Scientist: The target is the extradiol ring-cleavage dioxygenase LigAB LigA subunit domain-containing protein from Polyangiaceae.

Target sequence: MTKPIPSARLIEFLDRVDDREFTKRFHSTPSAVLKEYGLSKTEGTAIADAEYFKGSSRAEQENALRKMFTQVGLDPDEHAALLKKLADNYDPAW

Starting nanobody, numbered sequentially along the chain: DVQLQASGGGSVQAGGSLRLSCVASQNISNYRYLGWYRQVPGSQRERVALIFFDLPFEAGSVEGRFTISRDNAKNSIYLQMNNLKPEDSAVYYCRAADRQTYWGQGTQVTVSS

A model of the two together, with the target as the first chain:
Amino acid sequence: MTKPIPSARLIEFLDRVDDREFTKRFHSTPSAVLKEYGLSKTEGTAIADAEYFKGSSRAEQENALRKMFTQVGLDPDEHAALLKKLADNYDPAW
Amino acid sequence: DVQLQASGGGSVQAGGSLRLSCVASQNISNYRYLGWYRQVPGSQRERVALIFFDLPFEAGSVEGRFTISRDNAKNSIYLQMNNLKPEDSAVYYCRAADRQTYWGQGTQVTVSS
Repeated sequence: MTKPIPSARLIEFLDRVDDREFTKRFHSTPSAVLKEYGLSKTEGTAIADAEYFKGSSRAEQENALRKMFTQVGLDPDEHAALLKKLADNYDPAW
Repeated sequence: DVQLQASGGGSVQAGGSLRLSCVASQNISNYRYLGWYRQVPGSQRERVALIFFDLPFEAGSVEGRFTISRDNAKNSIYLQMNNLKPEDSAVYYCRAADRQTYWGQGTQVTVSS
């Protein structure tokens, strides 16, 4: 069983959740942005699954983000500040 | 409410191909998630393929054999299934999700060896 290893720019990508022009670009052409950051197919799938919970309750959003972090090899407890930033910036109007 | 109508299932020999279609009653071009799931009796539905905007994903068990696509002009989602195996036999359901989730009624795929 192979443990997931996060792509080199994964955290940089996730940390841009509060950059409105970047998030608009990501939602226009997500495939191009993921390629730009060198994200794996596994990372893309996990990110897409977590995006499903935008507009859900805060608890459901945080649960989805913890699952995404685990799927991509990020410890949710070690990265709690990033997880909170993502949850704070989940916007149904994206 | 959105109604989804799945079609294209049937019986096919192993190694064969099928193309599933799912037509929506309303415009679904802005839906964040469009997908195909499958279910064998007694088991949970398993995701086979997903489109997140323009980014398609296929499950590892079908990677290289199945391709999801969409045609926004026809309000349709497709699943092209190649090199079919008996373990692909299941009821296939399409799904459209944004704030709410809508499911198709299912279409049976049966692959004989």

Colleague: All structures and outcomes here are computed predictions, unconfirmed by experiment.

Scientist: What happens to the binder with asparagine in place of Tyr33, alanine in place of Leu50 and valine in place of Leu55?

Colleague: Predicted affinity falls, so the starting design remains our reference, the best so far. These mutations shrink one side chain in the CDR1 loop and two in CDR2, but neither design docks reliably enough for contacts to explain the result.

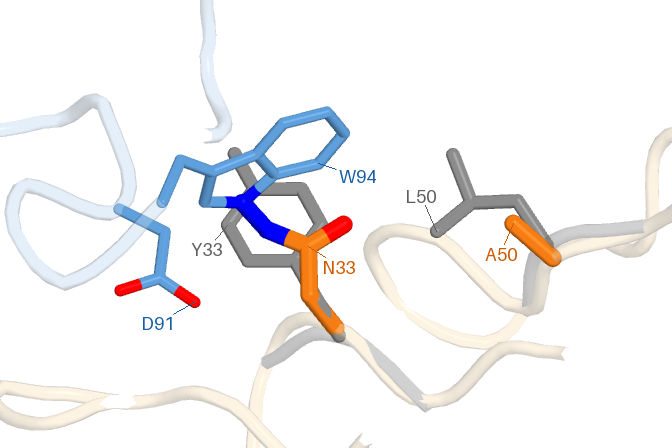
Asparagine in place of Tyr33 and alanine in place of Leu50 near target Asp91 and Trp94, with the old binder overlaid on the new pose, old side chains gray, new ones orange and target residues blue. Each close-up shows one of several predicted models, with close polar atoms joined by dashes; a bond that most other predictions lack is treated as absent in the text.

Scientist: And serine in place of Arg99, in CDR3?

Colleague: That is predicted to be deleterious. It removes a long, positive side chain, though with the binder's placement uncertain, no lost partner can be named.

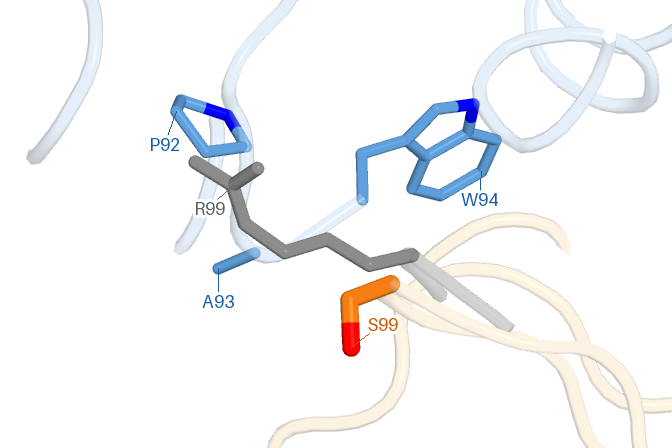
Serine in place of Arg99, overlaid near target Pro92, Ala93 and Trp94.

Scientist: What about histidine in place of Arg32, tryptophan in place of Phe52 and serine in place of Phe57?

Colleague: The combination is predicted to be neutral. These CDR1 and CDR2 mutations leave the binding mode unresolved, and the reference stands.

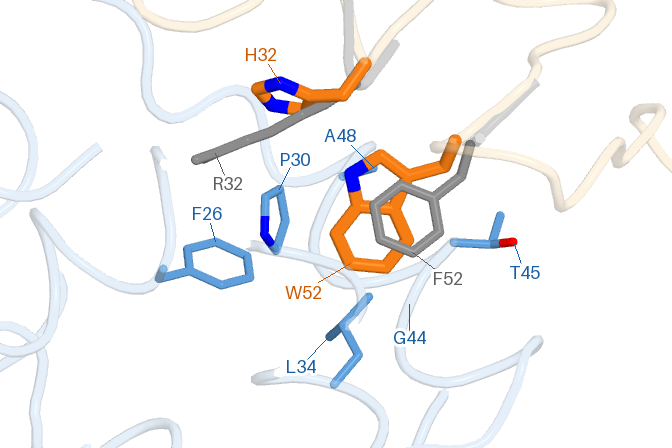
Tryptophan in place of Phe52 and histidine in place of Arg32, overlaid near target Phe26, Pro30 and Ala48.

Scientist: Suppose histidine in place of Arg32 comes with tyrosine in place of both Phe52 and Phe53?

Colleague: Predicted affinity rises sharply, and this becomes the reference. The binder now docks in a defined way. Its Tyr52 lies against target Phe26, Ala48 and Tyr52 and hydrogen-bonds to target Glu51. Binder Tyr53 rests on target His27 and Pro30, while His32 only grazes target Tyr52. Tyrosine keeps phenylalanine's ring and adds a hydroxyl, which plausibly suits this partly polar patch, though no single mutation can take the credit.

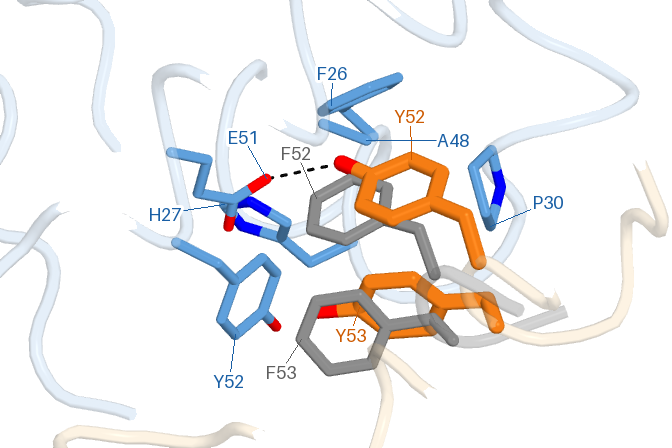
Tyrosine in place of Phe52 and Phe53, with target Phe26, His27, Pro30 and Glu51.

Scientist: How about glycine in place of Asn30, isoleucine in place of Pro56 and serine in place of Arg99?

Colleague: Together they are predicted to be beneficial, and all are kept. Binder position 30 has no lasting contact either way, Ile56 brushes target Lys41, and Ser99 gives up arginine's packing and hydrogen bond with target Trp94. Binder Tyr33 and Arg95 lose contacts too. The gain may come from CDR2, where Asp54 now engages target Thr29 and the Ser31 backbone, and binder Tyr52 settles against target Glu51.

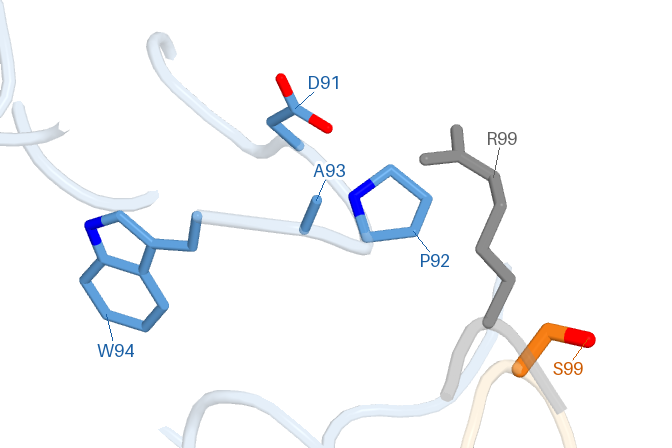
Serine in place of Arg99, with target Asp91 through Trp94.

Scientist: What does alanine in place of Phe57 do?

Colleague: Predicted affinity rises, giving a new reference. The CDR2 ring leans on target Lys41 and Thr45, which alanine hardly reaches. However, the binder's framework Arg47 shifts its packing from target Thr45 to Asp49, binder Tyr52 gains a hydrogen bond to target His27, and Leu55 meets target Gly44. Removing bulk may let the neighbors seat better.

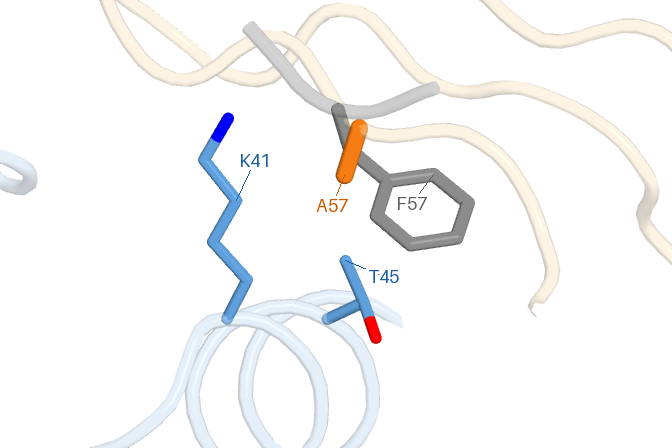
Alanine in place of Phe57, with target Lys41 and Thr45.

Scientist: And arginine in place of Tyr53, tyrosine in place of Leu55 and aspartate in place of Thr101?

Colleague: Predicted affinity falls steeply. Arg53 still sits on target His27 and Pro30, Tyr55 spreads onto target Pro30 and Ser31, and Asp101 in CDR3 loses a faint contact with target Lys54. New polar contacts form, including a salt bridge from binder Glu63 to target Lys41, but binder Tyr52, Ile56 and Arg95 lose hydrogen bonds, which may outweigh them.

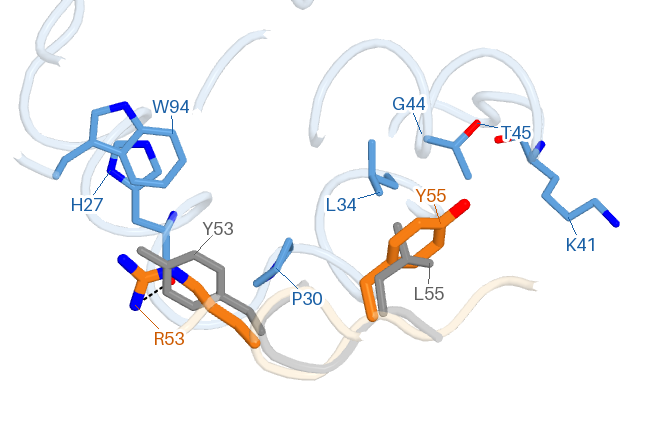
Tyrosine in place of Leu55 and arginine in place of Tyr53, with target His27, Pro30, Leu34 and Lys41.

Scientist: What about methionine in place of Tyr53?

Colleague: It is predicted to be deleterious. Methionine keeps the contact with target Pro30 but lets go of His27, and neighboring binder Tyr52 loses its hydrogen bond to that histidine. A flexible chain seems a poor substitute for a flat ring here.

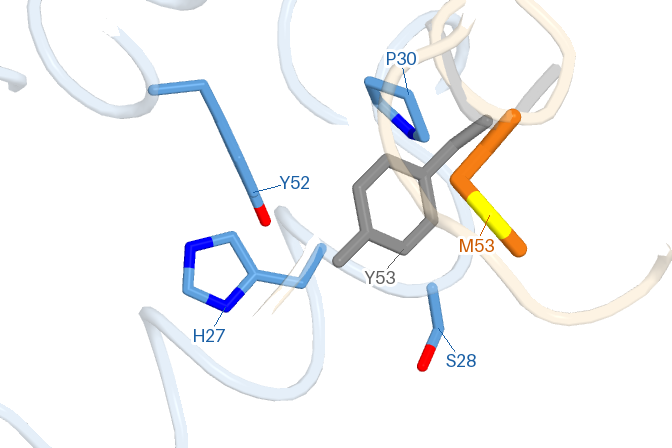
Methionine in place of Tyr53, with target His27 and Pro30.

Scientist: Take tyrosine in place of Asp54, methionine in place of Asp98 and tryptophan in place of Ser99.

Colleague: There is a large fall in predicted affinity, and the docking becomes uncertain. In the reference, Asp54 fits against target Thr29, Pro30 and Ser31, hydrogen-bonding to the serine. The backbone of binder Asp98 bonds to target Lys54, which Ser99 skims. Three bulkier residues may simply not fit.

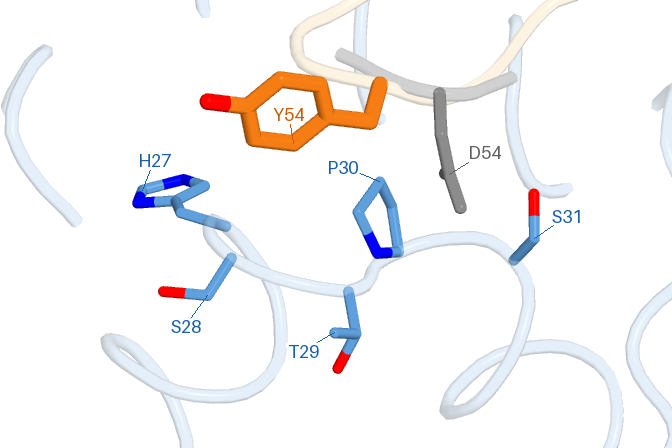
Tyrosine in place of Asp54, with target His27 through Ser31.

Scientist: What of proline in place of Tyr52, tyrosine in place of Arg95 and leucine in place of Ala97?

Colleague: That variant is predicted to be strongly deleterious, with no dependable placement. Proline cannot supply binder Tyr52's broad packing or its bonds to target His27 and Glu51. The CDR3 mutations also alter two residues that hold target Tyr52, Arg95 by a hydrogen bond to its backbone and Ala97 by packing. Any of the three could be responsible.

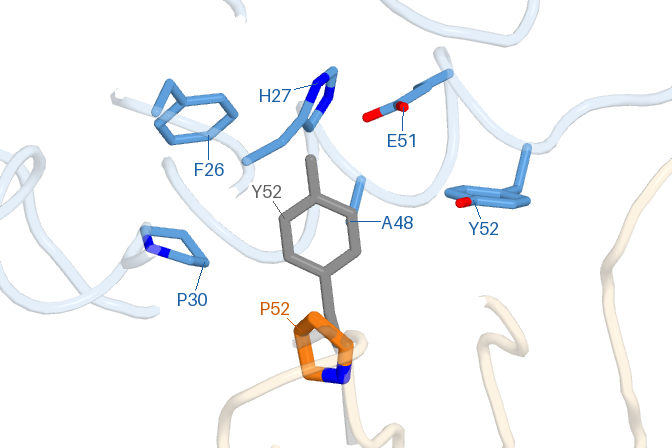
Proline in place of Tyr52, laid onto the earlier pose, with target Phe26, His27 and Glu51.

Scientist: And arginine in place of Tyr53 by itself?

Colleague: Predicted affinity falls. Arginine covers target His27 and Pro30 and even bonds to the His27 backbone, yet binder Tyr52 loses its own bond to His27, as it does with methionine. This suggests that Tyr53 helps position its neighbor.

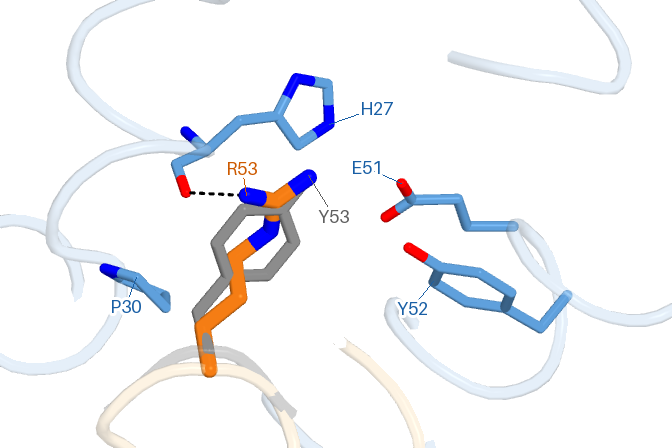
Arginine in place of Tyr53, with target His27, Pro30 and Glu51.

Scientist: In CDR1, how does threonine in place of Tyr33 fare?

Colleague: This single mutation is predicted to be highly deleterious. Tyr33 presses against target Ala48 and Tyr52 and hydrogen-bonds to Asp49, whereas threonine only grazes target Glu51. Binder Arg47 and Leu50 also lose contacts with target Thr45. Threonine has a hydroxyl too, but apparently lacks the necessary reach and surface.

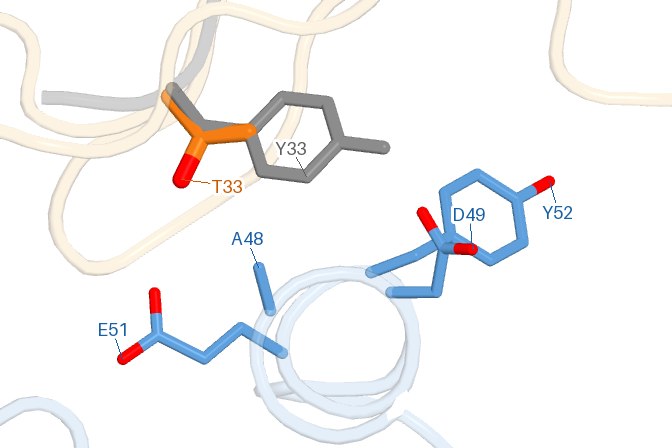
Threonine in place of Tyr33, with target Ala48, Asp49, Glu51 and Tyr52.

Scientist: What about methionine in place of Tyr33, phenylalanine in place of Tyr52 and tyrosine in place of Ala97?

Colleague: Predicted affinity falls a long way, and the binder shifts on the target. Met33 and Phe52 still pack, but the hydrogen bonds to target Asp49, His27 and Glu51 are gone. Position 97 moves from target Tyr52 to Lys54. The missing hydroxyls are a likely cause, although the added bulk at 97 could contribute.

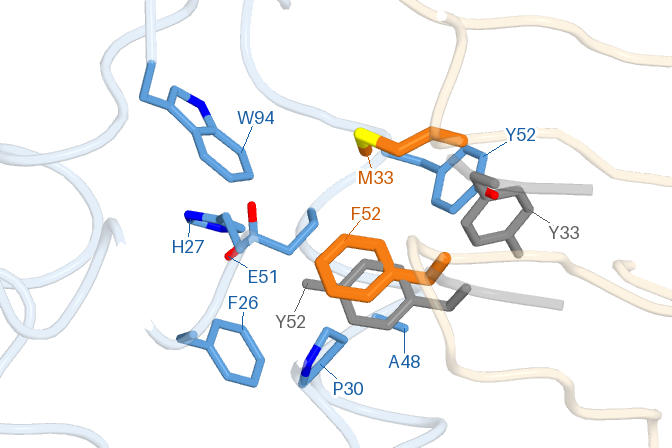
Phenylalanine in place of Tyr52 and methionine in place of Tyr33, with target His27, Ala48, Glu51 and Tyr52.

Scientist: Consider asparagine in place of Gly30 with tryptophan in place of Tyr52.

Colleague: The pair is predicted to be strongly deleterious. Tryptophan keeps much of the packing but not the bonds to target His27 and Glu51, and binder Asp98 loses its backbone bond to target Lys54. Since binder position 30 makes no stable contact, tryptophan is the likelier cause.

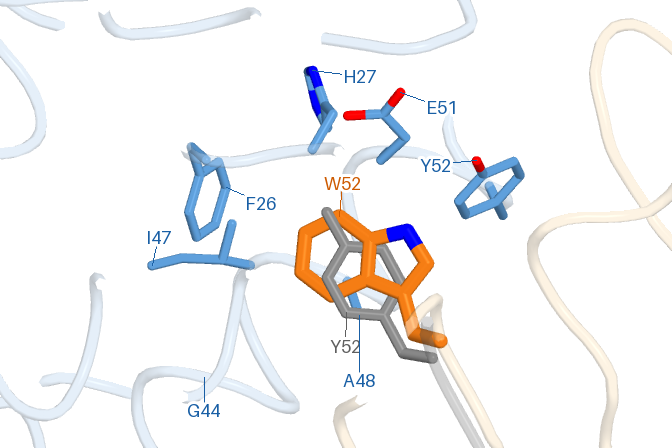
Tryptophan in place of Tyr52, with target Phe26, His27, Ala48 and Glu51.

Scientist: And threonine in place of Asp54, aspartate in place of Leu55 and glutamine in place of Ser99?

Colleague: Predicted affinity falls sharply, leaving no clear binding mode. Leu55 normally nestles against target Leu34, Lys41 and Gly44, where burying a carboxylate could be costly. The variant also replaces the binder's partner for target Ser31 and a light contact with target Lys54, so the cause is not isolated.

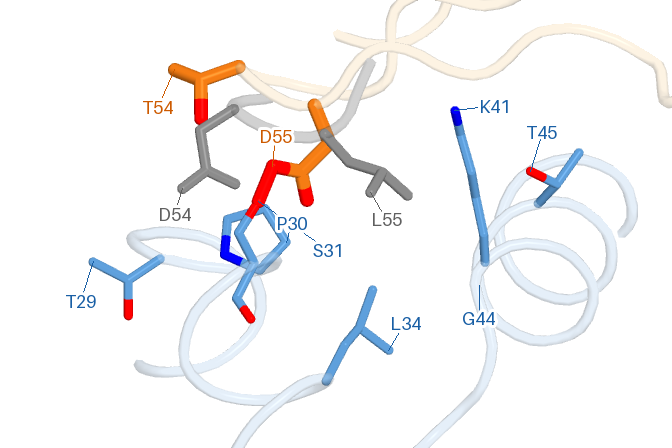
Aspartate in place of Leu55 and threonine in place of Asp54, with target Ser31, Leu34, Lys41 and Gly44.

Scientist: What if threonine in place of Asp54 comes with glycine in place of Asp98?

Colleague: That is predicted to be beneficial, and both enter the reference. Each new residue makes only glancing contacts, giving up hydrogen bonds to target Ser31 and Lys54 respectively, and binder Leu55 leaves target Gly44. In exchange, binder Tyr53 hydrogen-bonds to target His27 and Tyr52 and packs against the latter. Its better seating may more than repay the losses.

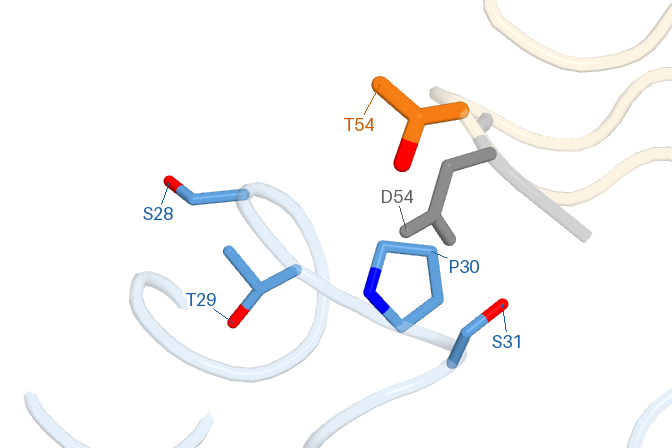
Threonine in place of Asp54, with target Ser28 through Ser31.

Scientist: How about phenylalanine in place of Leu55 and alanine in place of Ser99?

Colleague: Predicted affinity falls heavily. Leu55 now rests on target Pro30, whereas phenylalanine reaches target Leu34, Leu39, Lys41 and Gly44. The binder shifts, separating its Tyr33 from target Tyr52 and costing Arg47 and Leu50 contacts with target Thr45. Position 99 just skims target Lys54 either way, so the ring probably drives the displacement.

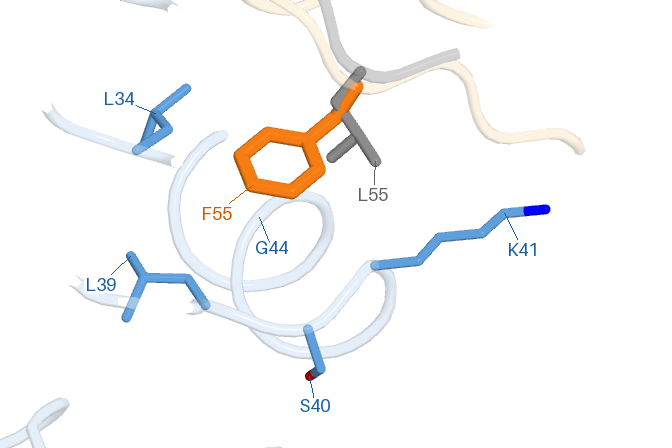
Phenylalanine in place of Leu55, overlaid near target Leu34, Leu39, Lys41 and Gly44.

Scientist: And phenylalanine in place of Tyr52, tryptophan in place of Leu55 and aspartate in place of Gly98?

Colleague: This set is predicted to be highly deleterious. Phe52 preserves the packing but cannot hydrogen-bond to target His27 or Glu51. Trp55 covers a wider patch, including target Leu34 and Thr45, Asp98 stays peripheral, and binder Arg95 loses its bond to the backbone of target Phe53. Extra surface apparently fails to offset the lost polar contacts.

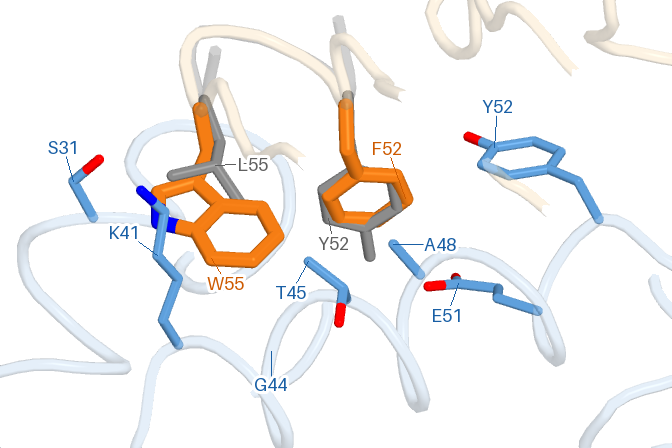
Phenylalanine in place of Tyr52 and tryptophan in place of Leu55, with target Lys41, Thr45, Ala48 and Glu51.

Scientist: Which design comes out best overall?

Colleague: The reference carrying Gly30, His32, Tyr52, Tyr53, Thr54, Ile56, Ala57, Gly98 and Ser99. Its predicted affinity is far above the start's, and its interface is confidently modelled.

Its sequence: DVQLQASGGGSVQAGGSLRLSCVASQNISGYHYLGWYRQVPGSQRERVALIYYTLIAEAGSVEGRFTISRDNAKNSIYLQMNNLKPEDSAVYYCRAAGSQTYWGQGTQVTVSS

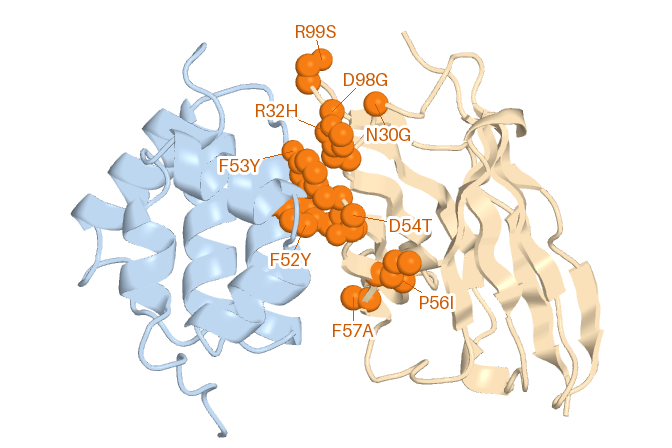
The whole final complex, with the target pale blue, the binder pale orange and side chains that differ from the start as orange spheres.

Scientist: So what does this target want from a binder?

Colleague: The predictions favor three tyrosines that combine ring packing with hydrogen bonding. Binder Tyr33 covers target Ala48 and Tyr52 and bonds to Asp49. Binder Tyr52 sits among target Phe26, Pro30 and Ala48 and bonds to His27 and Glu51. Binder Tyr53 spans target His27, Pro30 and Tyr52. Single mutations support the choices at 33 and 53, while the case for 52 rests on combined ones.

Around them, binder Arg47 forms a salt bridge with target Asp49, Leu50 lies against target Thr45, and Arg95 bonds to the target backbone at Tyr52 and Phe53. The predictions also favor a small side chain at binder position 57 and, less directly, alanine at 97, leucine at 55, and Thr54 paired with Gly98. They argue against removing the tyrosine hydroxyls or putting a ring or negative charge at 55. Added contacts seem to be worth little when they unseat the tyrosines.